The target is the organic solvent tolerance-like N-terminal domain-containing protein from Bacteroidota.

Target sequence: MKRKLTFLLGLLLCYSLFSKSQTLTSAHFRISDREKGIRSVELNINNTIIIGLNSQGDISYIEEAEGALPDYTSDLEYTDDGGSKLIANQKIEYYDHFDDNKSGKVKWIGGIKIDYNDNFDIHDPKGKIKSIGNIQIKYNNAFDIHDKSGTMKSIGPIQIKYNNVFDIHDPADKVKSIGNVKITYFNAFDAQRLFGKIKSIKGNSKKIYVTK

Starting nanobody, numbered sequentially along the chain: AVQLQASGGGFVQPGGSLRLSCAASGFTFSIFSMGWFRQAPGKEREFVSAISRLGGKTYYADSVKGRFTISRDNSKNTVYLQMNSLRAEDTATYYCAAGFSLAYFKSSDNEDLYWGQGTQVTVSS

Computed backbone of the complex, before any changes:
Amino acid sequence: MKRKLTFLLGLLLCYSLFSKSQTLTSAHFRISDREKGIRSVELNINNTIIIGLNSQGDISYIEEAEGALPDYTSDLEYTDDGGSKLIANQKIEYYDHFDDNKSGKVKWIGGIKIDYNDNFDIHDPKGKIKSIGNIQIKYNNAFDIHDKSGTMKSIGPIQIKYNNVFDIHDPADKVKSIGNVKITYFNAFDAQRLFGKIKSIKGNSKKIYVTK
Amino acid sequence: AVQLQASGGGFVQPGGSLRLSCAASGFTFSIFSMGWFRQAPGKEREFVSAISRLGGKTYYADSVKGRFTISRDNSKNTVYLQMNSLRAEDTATYYCAAGFSLAYFKSSDNEDLYWGQGTQVTVSS
Repeated sequence: MKRKLTFLLGLLLCYSLFSKSQTLTSAHFRISDREKGIRSVELNINNTIIIGLNSQGDISYIEEAEGALPDYTSDLEYTDDGGSKLIANQKIEYYDHFDDNKSGKVKWIGGIKIDYNDNFDIHDPKGKIKSIGNIQIKYNNAFDIHDKSGTMKSIGPIQIKYNNVFDIHDPADKVKSIGNVKITYFNAFDAQRLFGKIKSIKGNSKKIYVTK
Repeated sequence: AVQLQASGGGFVQPGGSLRLSCAASGFTFSIFSMGWFRQAPGKEREFVSAISRLGGKTYYADSVKGRFTISRDNSKNTVYLQMNSLRAEDTATYYCAAGFSLAYFKSSDNEDLYWGQGTQVTVSS
């Protein structure tokens, strides 16, 4: 019994080590002086695919990441690395008409599944992207009483915060932080002509980058 | 603040060459695609050329293919446009632009493009 359990645990551990998941390599955000919320975001997935989202959170472009240019692949070792594949072309598949709430939306980008909030997601904005592979996208809803419903709350581990009713001198509903990146605005103590314009963006990194 | 400074324009005879440069600052250059547009007097701004973030993909308007070459040097935060075999119809103000994706360069009125100041190119005998 003890040897069989140890062998089984060893098999499970090996299986886990060779399983692939979608990793958010980086996220690049655009914000605006004039508009509230996020202007656009692009998500680099496994340093292979870049998915661009517009201000409505909808997919606006798909691009191959250049840093994923192929290694020499003619001598791939199949048996010990769990299988690495070069993505030379993206096959894009769409939900069909039997998927009423999702009909016509992107379903697969290569091996990455895109899912959307539907009628069973009763507190979430219907038709918005719910996940990109295993990367969950969350939105502020009616239970987030201090934030505007429908605004993006998180992308995977990246938390997005907005000025709210407690930020009494700051421009309402503007993006306050994205992960560790902090955004400040000219506020009620500044010249009126500057109010709401971006004053600083601090904490940018390779993983999370925010710009106008 | 994002700044794009285009330079290298001037007067040249037909068949001549010019090299435009666009120096960028205020952002991480290597995560942006770069491109060139031009605008002749009385005409709409039109696409000339674009180059991907790391230079692996380039695109050209049909009117300049084979004559113009776009390149970039990410260590110098600079994009270039080598213009050969210049013609009178290449006379325009040339603008560099920056955007995350090459997809942004499909239209000159894309709100997500950053724009530099233009540099004048005049091709005249």

Nothing here is measured: every structure and every effect on binding is a computed prediction.

## Mutant 1

With F27M+F100H, predicted binding is much weaker than for the starting design, which remains the template. Binder F27 in CDR1 only grazes target Y209, whereas F100 in CDR3 lies against target H28, R30, E42 and T211. The mutant has no reliable pose. A more polar ring at the well-surrounded position 100 is the likelier cause, but the two replacements cannot be separated.

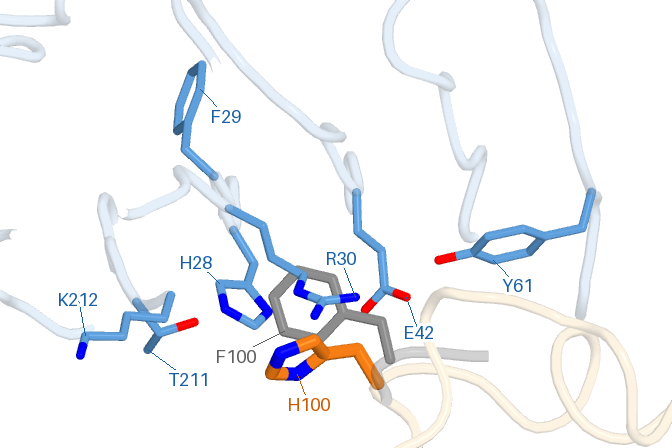
F100H, with the old side chain in gray, the new one in orange, and target residues including H28, R30, E42 and T211 in blue. Each close-up shows one of several predicted models, with close polar atoms joined by dashes; the description keeps to bonds found in a majority of the models.

## Mutant 2

I31T+S101A is predicted to weaken binding greatly. In CDR1, the smaller T31 keeps target Y209 but loses H28. In CDR3, A101 still touches target Y61 but lacks the hydroxyl that bonded to E63. The binder shifts, gaining backbone hydrogen bonds to target E63 while losing its R53 salt bridge to that residue and its T28 contacts with target Y209. The new bonds apparently do not compensate.

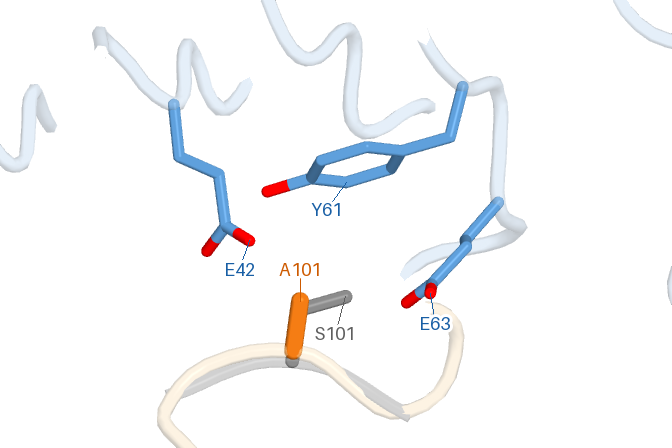
S101A near target E42, Y61 and E63, with the old binder superposed on the new pose.

## Mutant 3

For F100I+Y114F, both in CDR3, predicted affinity is far lower. Isoleucine removes the flat ring at 100, and phenylalanine removes the hydroxyl of binder Y114, a residue that rests on target R30 and K212 and hydrogen-bonds to the K212 backbone. Either loss could matter, and no dependable pose distinguishes them.

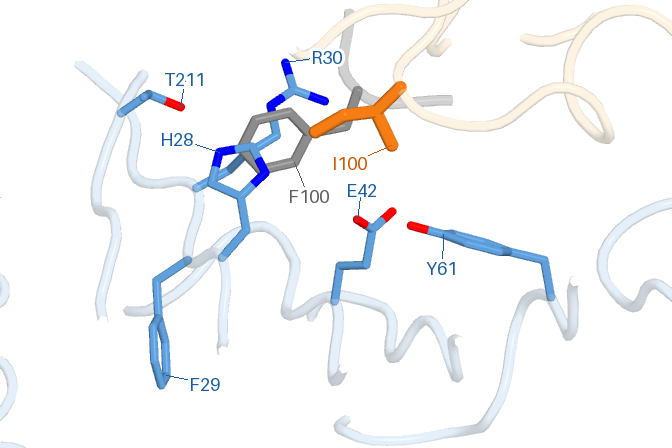
F100I among target H28, R30, E42 and T211.

## Mutant 4

L54Q+Y114W is predicted to strengthen binding, and this mutant becomes the template. In CDR2, Q54 preserves leucine's packing and backbone hydrogen bond with target E66. Binder W114 touches target T211 in place of the tyrosine's contacts with R30 and K212. A polar amide may suit the acidic neighbor, and an indole offers more surface, but the contacts do not clearly explain the gain.

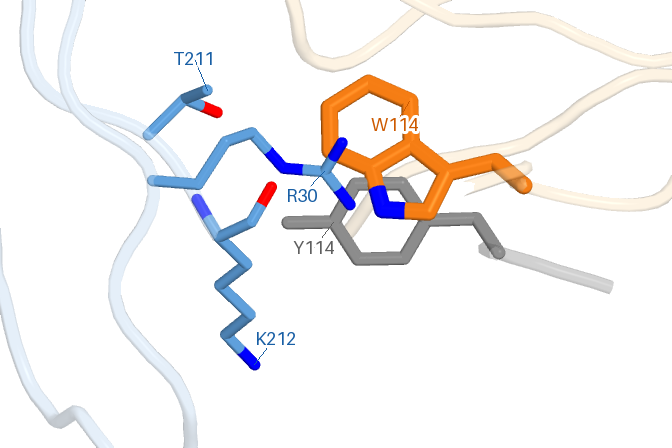
Y114W beside target R30, T211 and K212.

## Mutant 5

The pair G55Y+S101E is predicted to be severely damaging. In the template, CDR2 residue G55 brushes target E66, and binder S101 hydrogen-bonds to target E63. The mutant cannot be placed with confidence, but glutamate at 101 would plausibly be repelled by that carboxylate, and tyrosine may crowd CDR2.

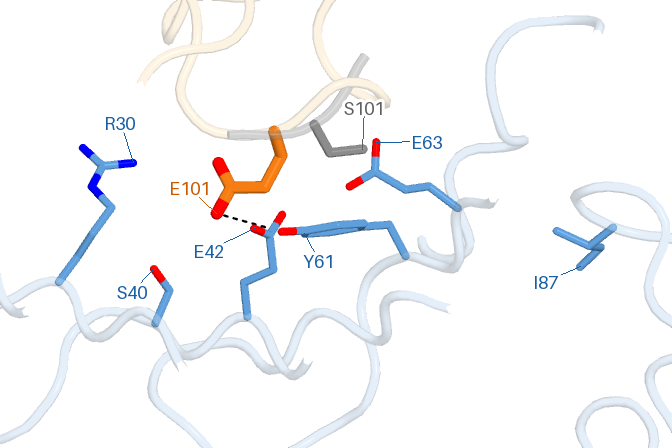
S101E with nearby target residues, including E42, Y61 and E63.

## Mutant 6

K106G+W114Y makes predicted binding much weaker. These CDR3 replacements remove a lysine that leans on target Y78 and an indole that meets target T211, leaving no trustworthy pose. Glycine may also loosen the loop, so the return to tyrosine cannot take the blame alone.

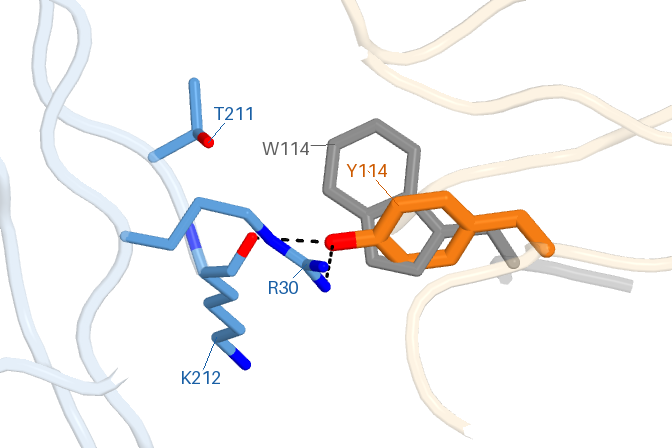
W114Y next to target R30, T211 and K212.

## Mutant 7

With K57W+S101K, predicted affinity is far lower. Binder K57 in CDR2 contacts target Y72 in the template, while S101 sits against target Y61 and E63. The new contacts are uncertain. Lysine might seem a good partner for a glutamate, yet both charges at 101 now accompany large losses, suggesting that size may matter here.

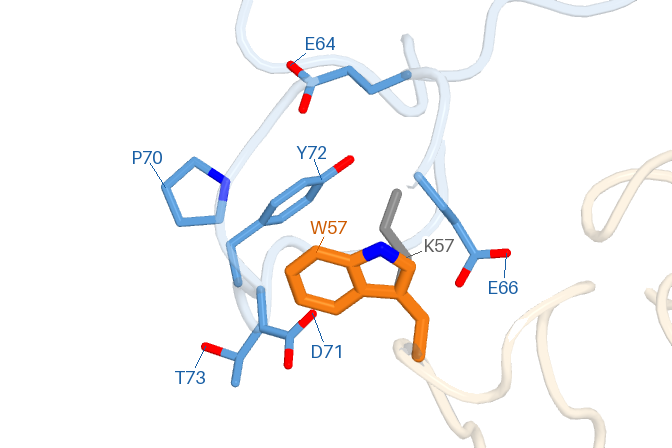
K57W near target E64, E66 and Y72, with the mutant overlaid on the template's pose.

## Mutant 8

S52T+A103V is predicted to weaken binding sharply. In CDR2, T52 keeps serine's hydrogen bond to target E66 and adds packing. In CDR3, V103 still touches target Y61 and Y78 and reaches I87, but loses alanine's backbone hydrogen bond to Y78. Branched side chains may disturb the backbone fit more than their extra contact repays.

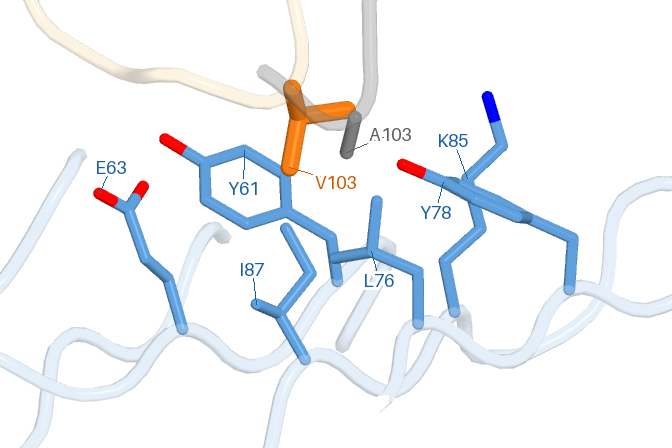
A103V among target Y61, Y78 and I87.

## Mutant 9

For R53K+F105V, predicted binding is much weaker. Binder R53 in CDR2 forms salt bridges with target E42 and E63, whereas F105 in CDR3 has no persistent target contact. No reliable pose emerges. Lysine keeps the charge but may not span both carboxylates as arginine does, and F105 could matter through loop shape.

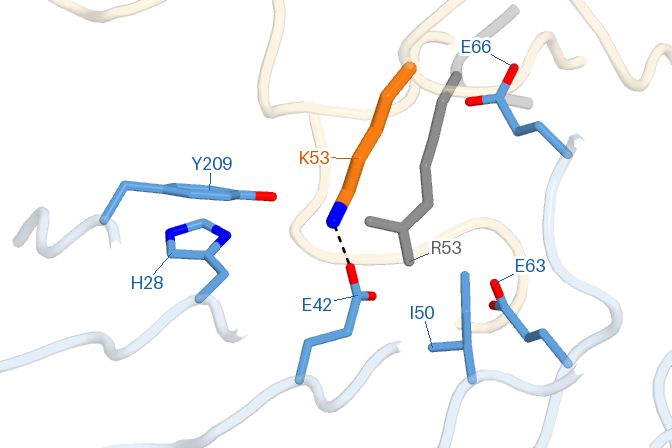
R53K facing target E42, E63 and E66.

## Mutant 10

T28V+K106M is predicted to be advantageous, and both replacements join the template. In CDR1, V28 retains threonine's packing and backbone hydrogen bond with target Y209, so the hydroxyl seems dispensable. Binder M106 gives up lysine's contact with target Y78.

As the pose shifts, binder D112 gains a salt bridge to target R30 and a hydrogen bond to target S40, while binder F100 leaves target R30. The benefit may come from this rearrangement or from a less polar residue against the tyrosine ring; neither replacement is tested alone.

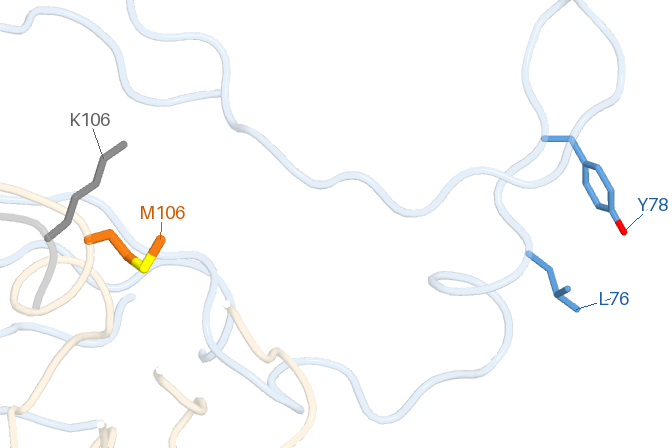
K106M beside target L76 and Y78.

## Mutant 11

Q54I+W114Y lowers predicted affinity relative to the new template. Binder I54 keeps the same contacts with target E66. In this template, W114 lies across target R30, T211 and K212 and bonds to the K212 backbone; tyrosine preserves most of this but swaps the T211 packing for a hydrogen bond. The pose moves, separating binder D112's charge from target R30 and binder F32 from target Y209. Together with mutants 4 and 6, this suggests a preference for the larger ring.

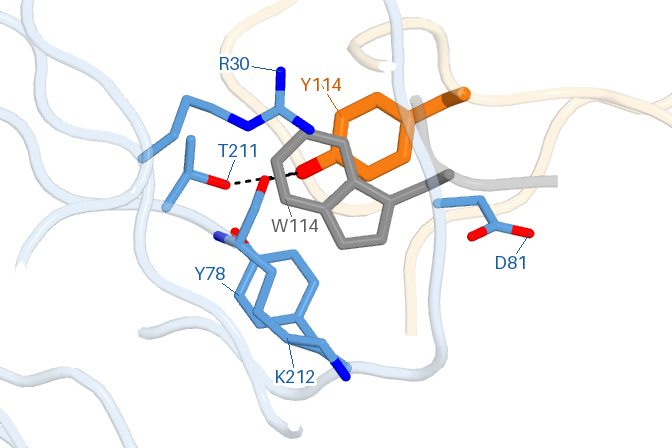
W114Y with surrounding target residues, including R30, T211 and K212.

## Mutant 12

R53D+L102R is predicted to be highly damaging. Aspartate at 53 loses the salt bridges to target E42 and E63 and brings a negative charge close to target E66. In CDR3, R102 goes beyond leucine's faint contact, making a backbone hydrogen bond to target E63 and touching L76. However, the shifted binder loses F100's contacts with target F29 and E42. The lost salt bridges are a plausible main cause.

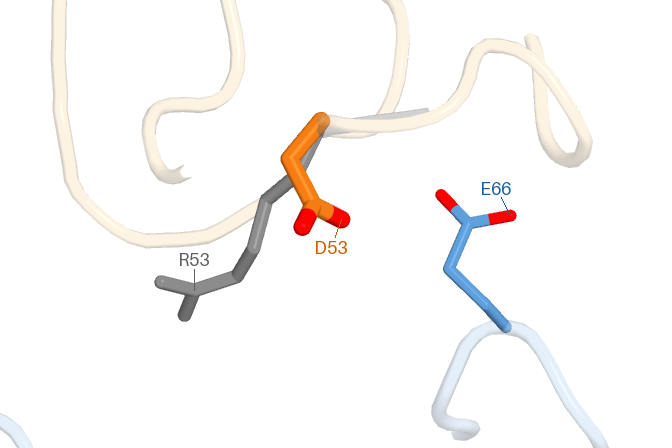
R53D beside target E66, with the old binder superposed on the new pose.

## Mutant 13

With G55K+S101V, predicted binding is far weaker. Template G55 makes a backbone hydrogen bond to target E66, and S101 bonds to target E63. The mutant's placement is uncertain, but valine has no hydroxyl to offer, and lysine may restrict a backbone shape that glycine allows.

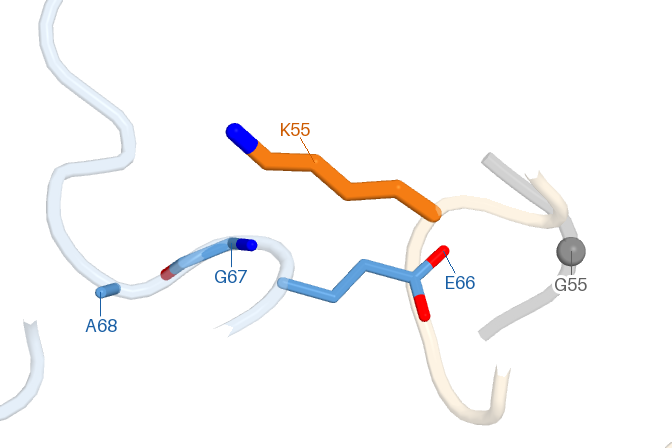
G55K near target E66, G67 and A68, with the mutant overlaid on the template's pose.

## Mutant 14

R53H+Y104K gives much lower predicted affinity. Histidine, shorter and mostly neutral, keeps the backbone bond to target E66 but forms neither of arginine's salt bridges. In CDR3, K104 touches target Y61 as tyrosine did. As in mutant 12, the pose shifts, binder V28 loses its hydrogen bond to target Y209, and binder F100 leaves target F29 and E42. Arginine at 53 may therefore help position the other loops.

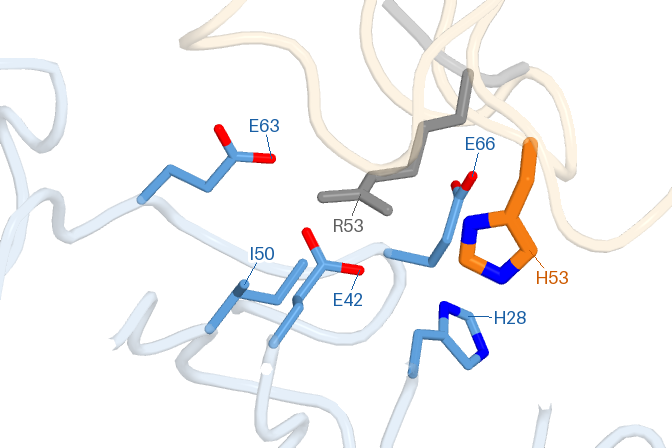
R53H facing target E42, E63 and E66.

## Mutant 15

V28R+R53N is predicted to weaken binding greatly. A long, charged side chain replaces the valine against target Y209, and neutral asparagine cannot form salt bridges with target E42 and E63. There is no dependable pose to inspect, though the result agrees with the other replacements at 53.

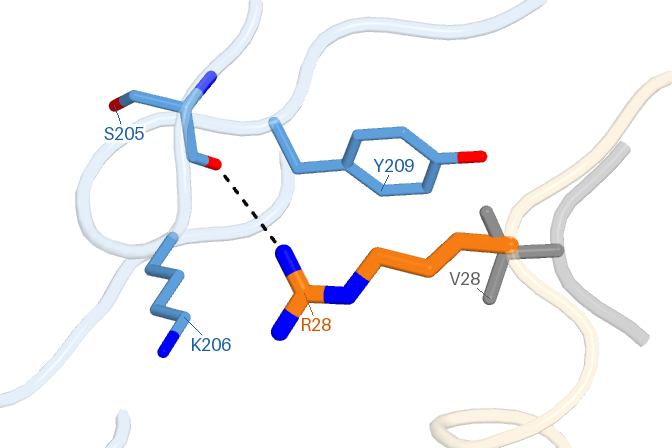
V28R near target S205, K206 and Y209.

## Mutant 16

For G55M+D112N, predicted affinity is lower. In CDR3, N112 keeps the backbone bond to target R30, but trades salt bridges with target R30 and R39 and a hydrogen bond to S40 for a hydrogen bond to R39. Binder M55 adds packing against target E66, yet binder R53 and G56 lose their backbone bonds to it, and binder K57 loses its salt bridge to target E64. Both the missing charge and the disturbed CDR2 probably contribute.

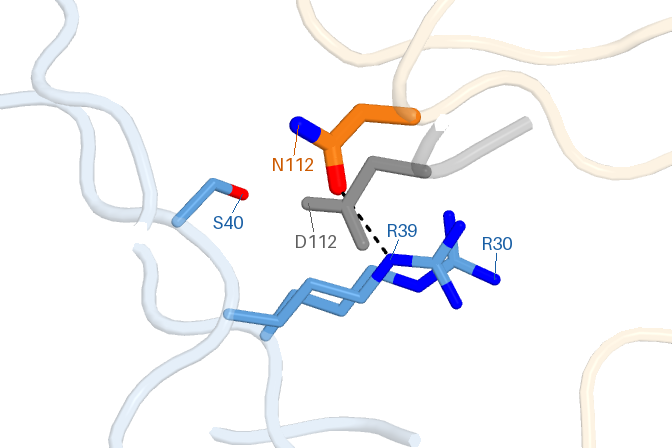
D112N beside target R30, R39 and S40.

## What the target favors

The best design is mutant 10, which carries T28V+L54Q+K106M+Y114W. Its predicted binding is much stronger than that of the starting nanobody, and its interface is modelled with confidence.

Final sequence: AVQLQASGGGFVQPGGSLRLSCAASGFVFSIFSMGWFRQAPGKEREFVSAISRQGGKTYYADSVKGRFTISRDNSKNTVYLQMNSLRAEDTATYYCAAGFSLAYFMSSDNEDLWWGQGTQVTVSS

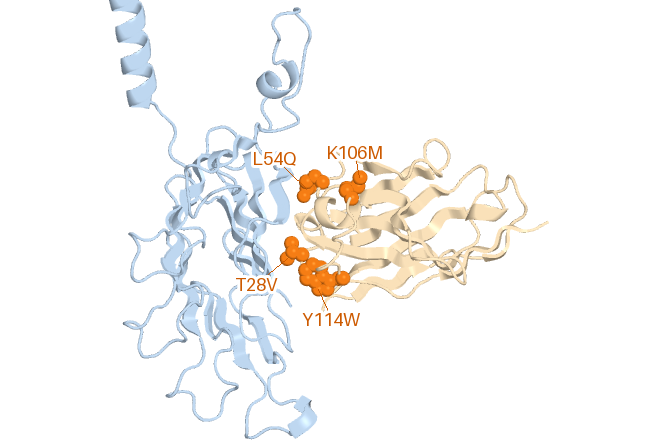
The final complex, with the target in pale blue, the binder in pale orange, and side chains that differ from the start as orange spheres.

Because replacements come in pairs, preferences at single positions are inferences. The predictions favor matching charges on two patches: arginine at binder 53 for target E42 and E63, and aspartate at binder 112 for target R30 and R39. Beside target Y61 and E63, they favor small residues, with serine at 101 and alanine at 103. Around target E66, they favor a CDR2 that keeps its backbone hydrogen bonds, with serine at 52 and glycine at 55.

Nonpolar contacts complete the modelled interface: binder V28, I31 and F32 on target Y209, binder F100 against target H28 and T211, binder Y104 on target Y61, and binder W114 across target R30, T211 and K212. The predictions argue against replacing binder R53, even with lysine, changing S101 or F100, neutralizing D112, or adding bulk at the expense of backbone hydrogen bonds.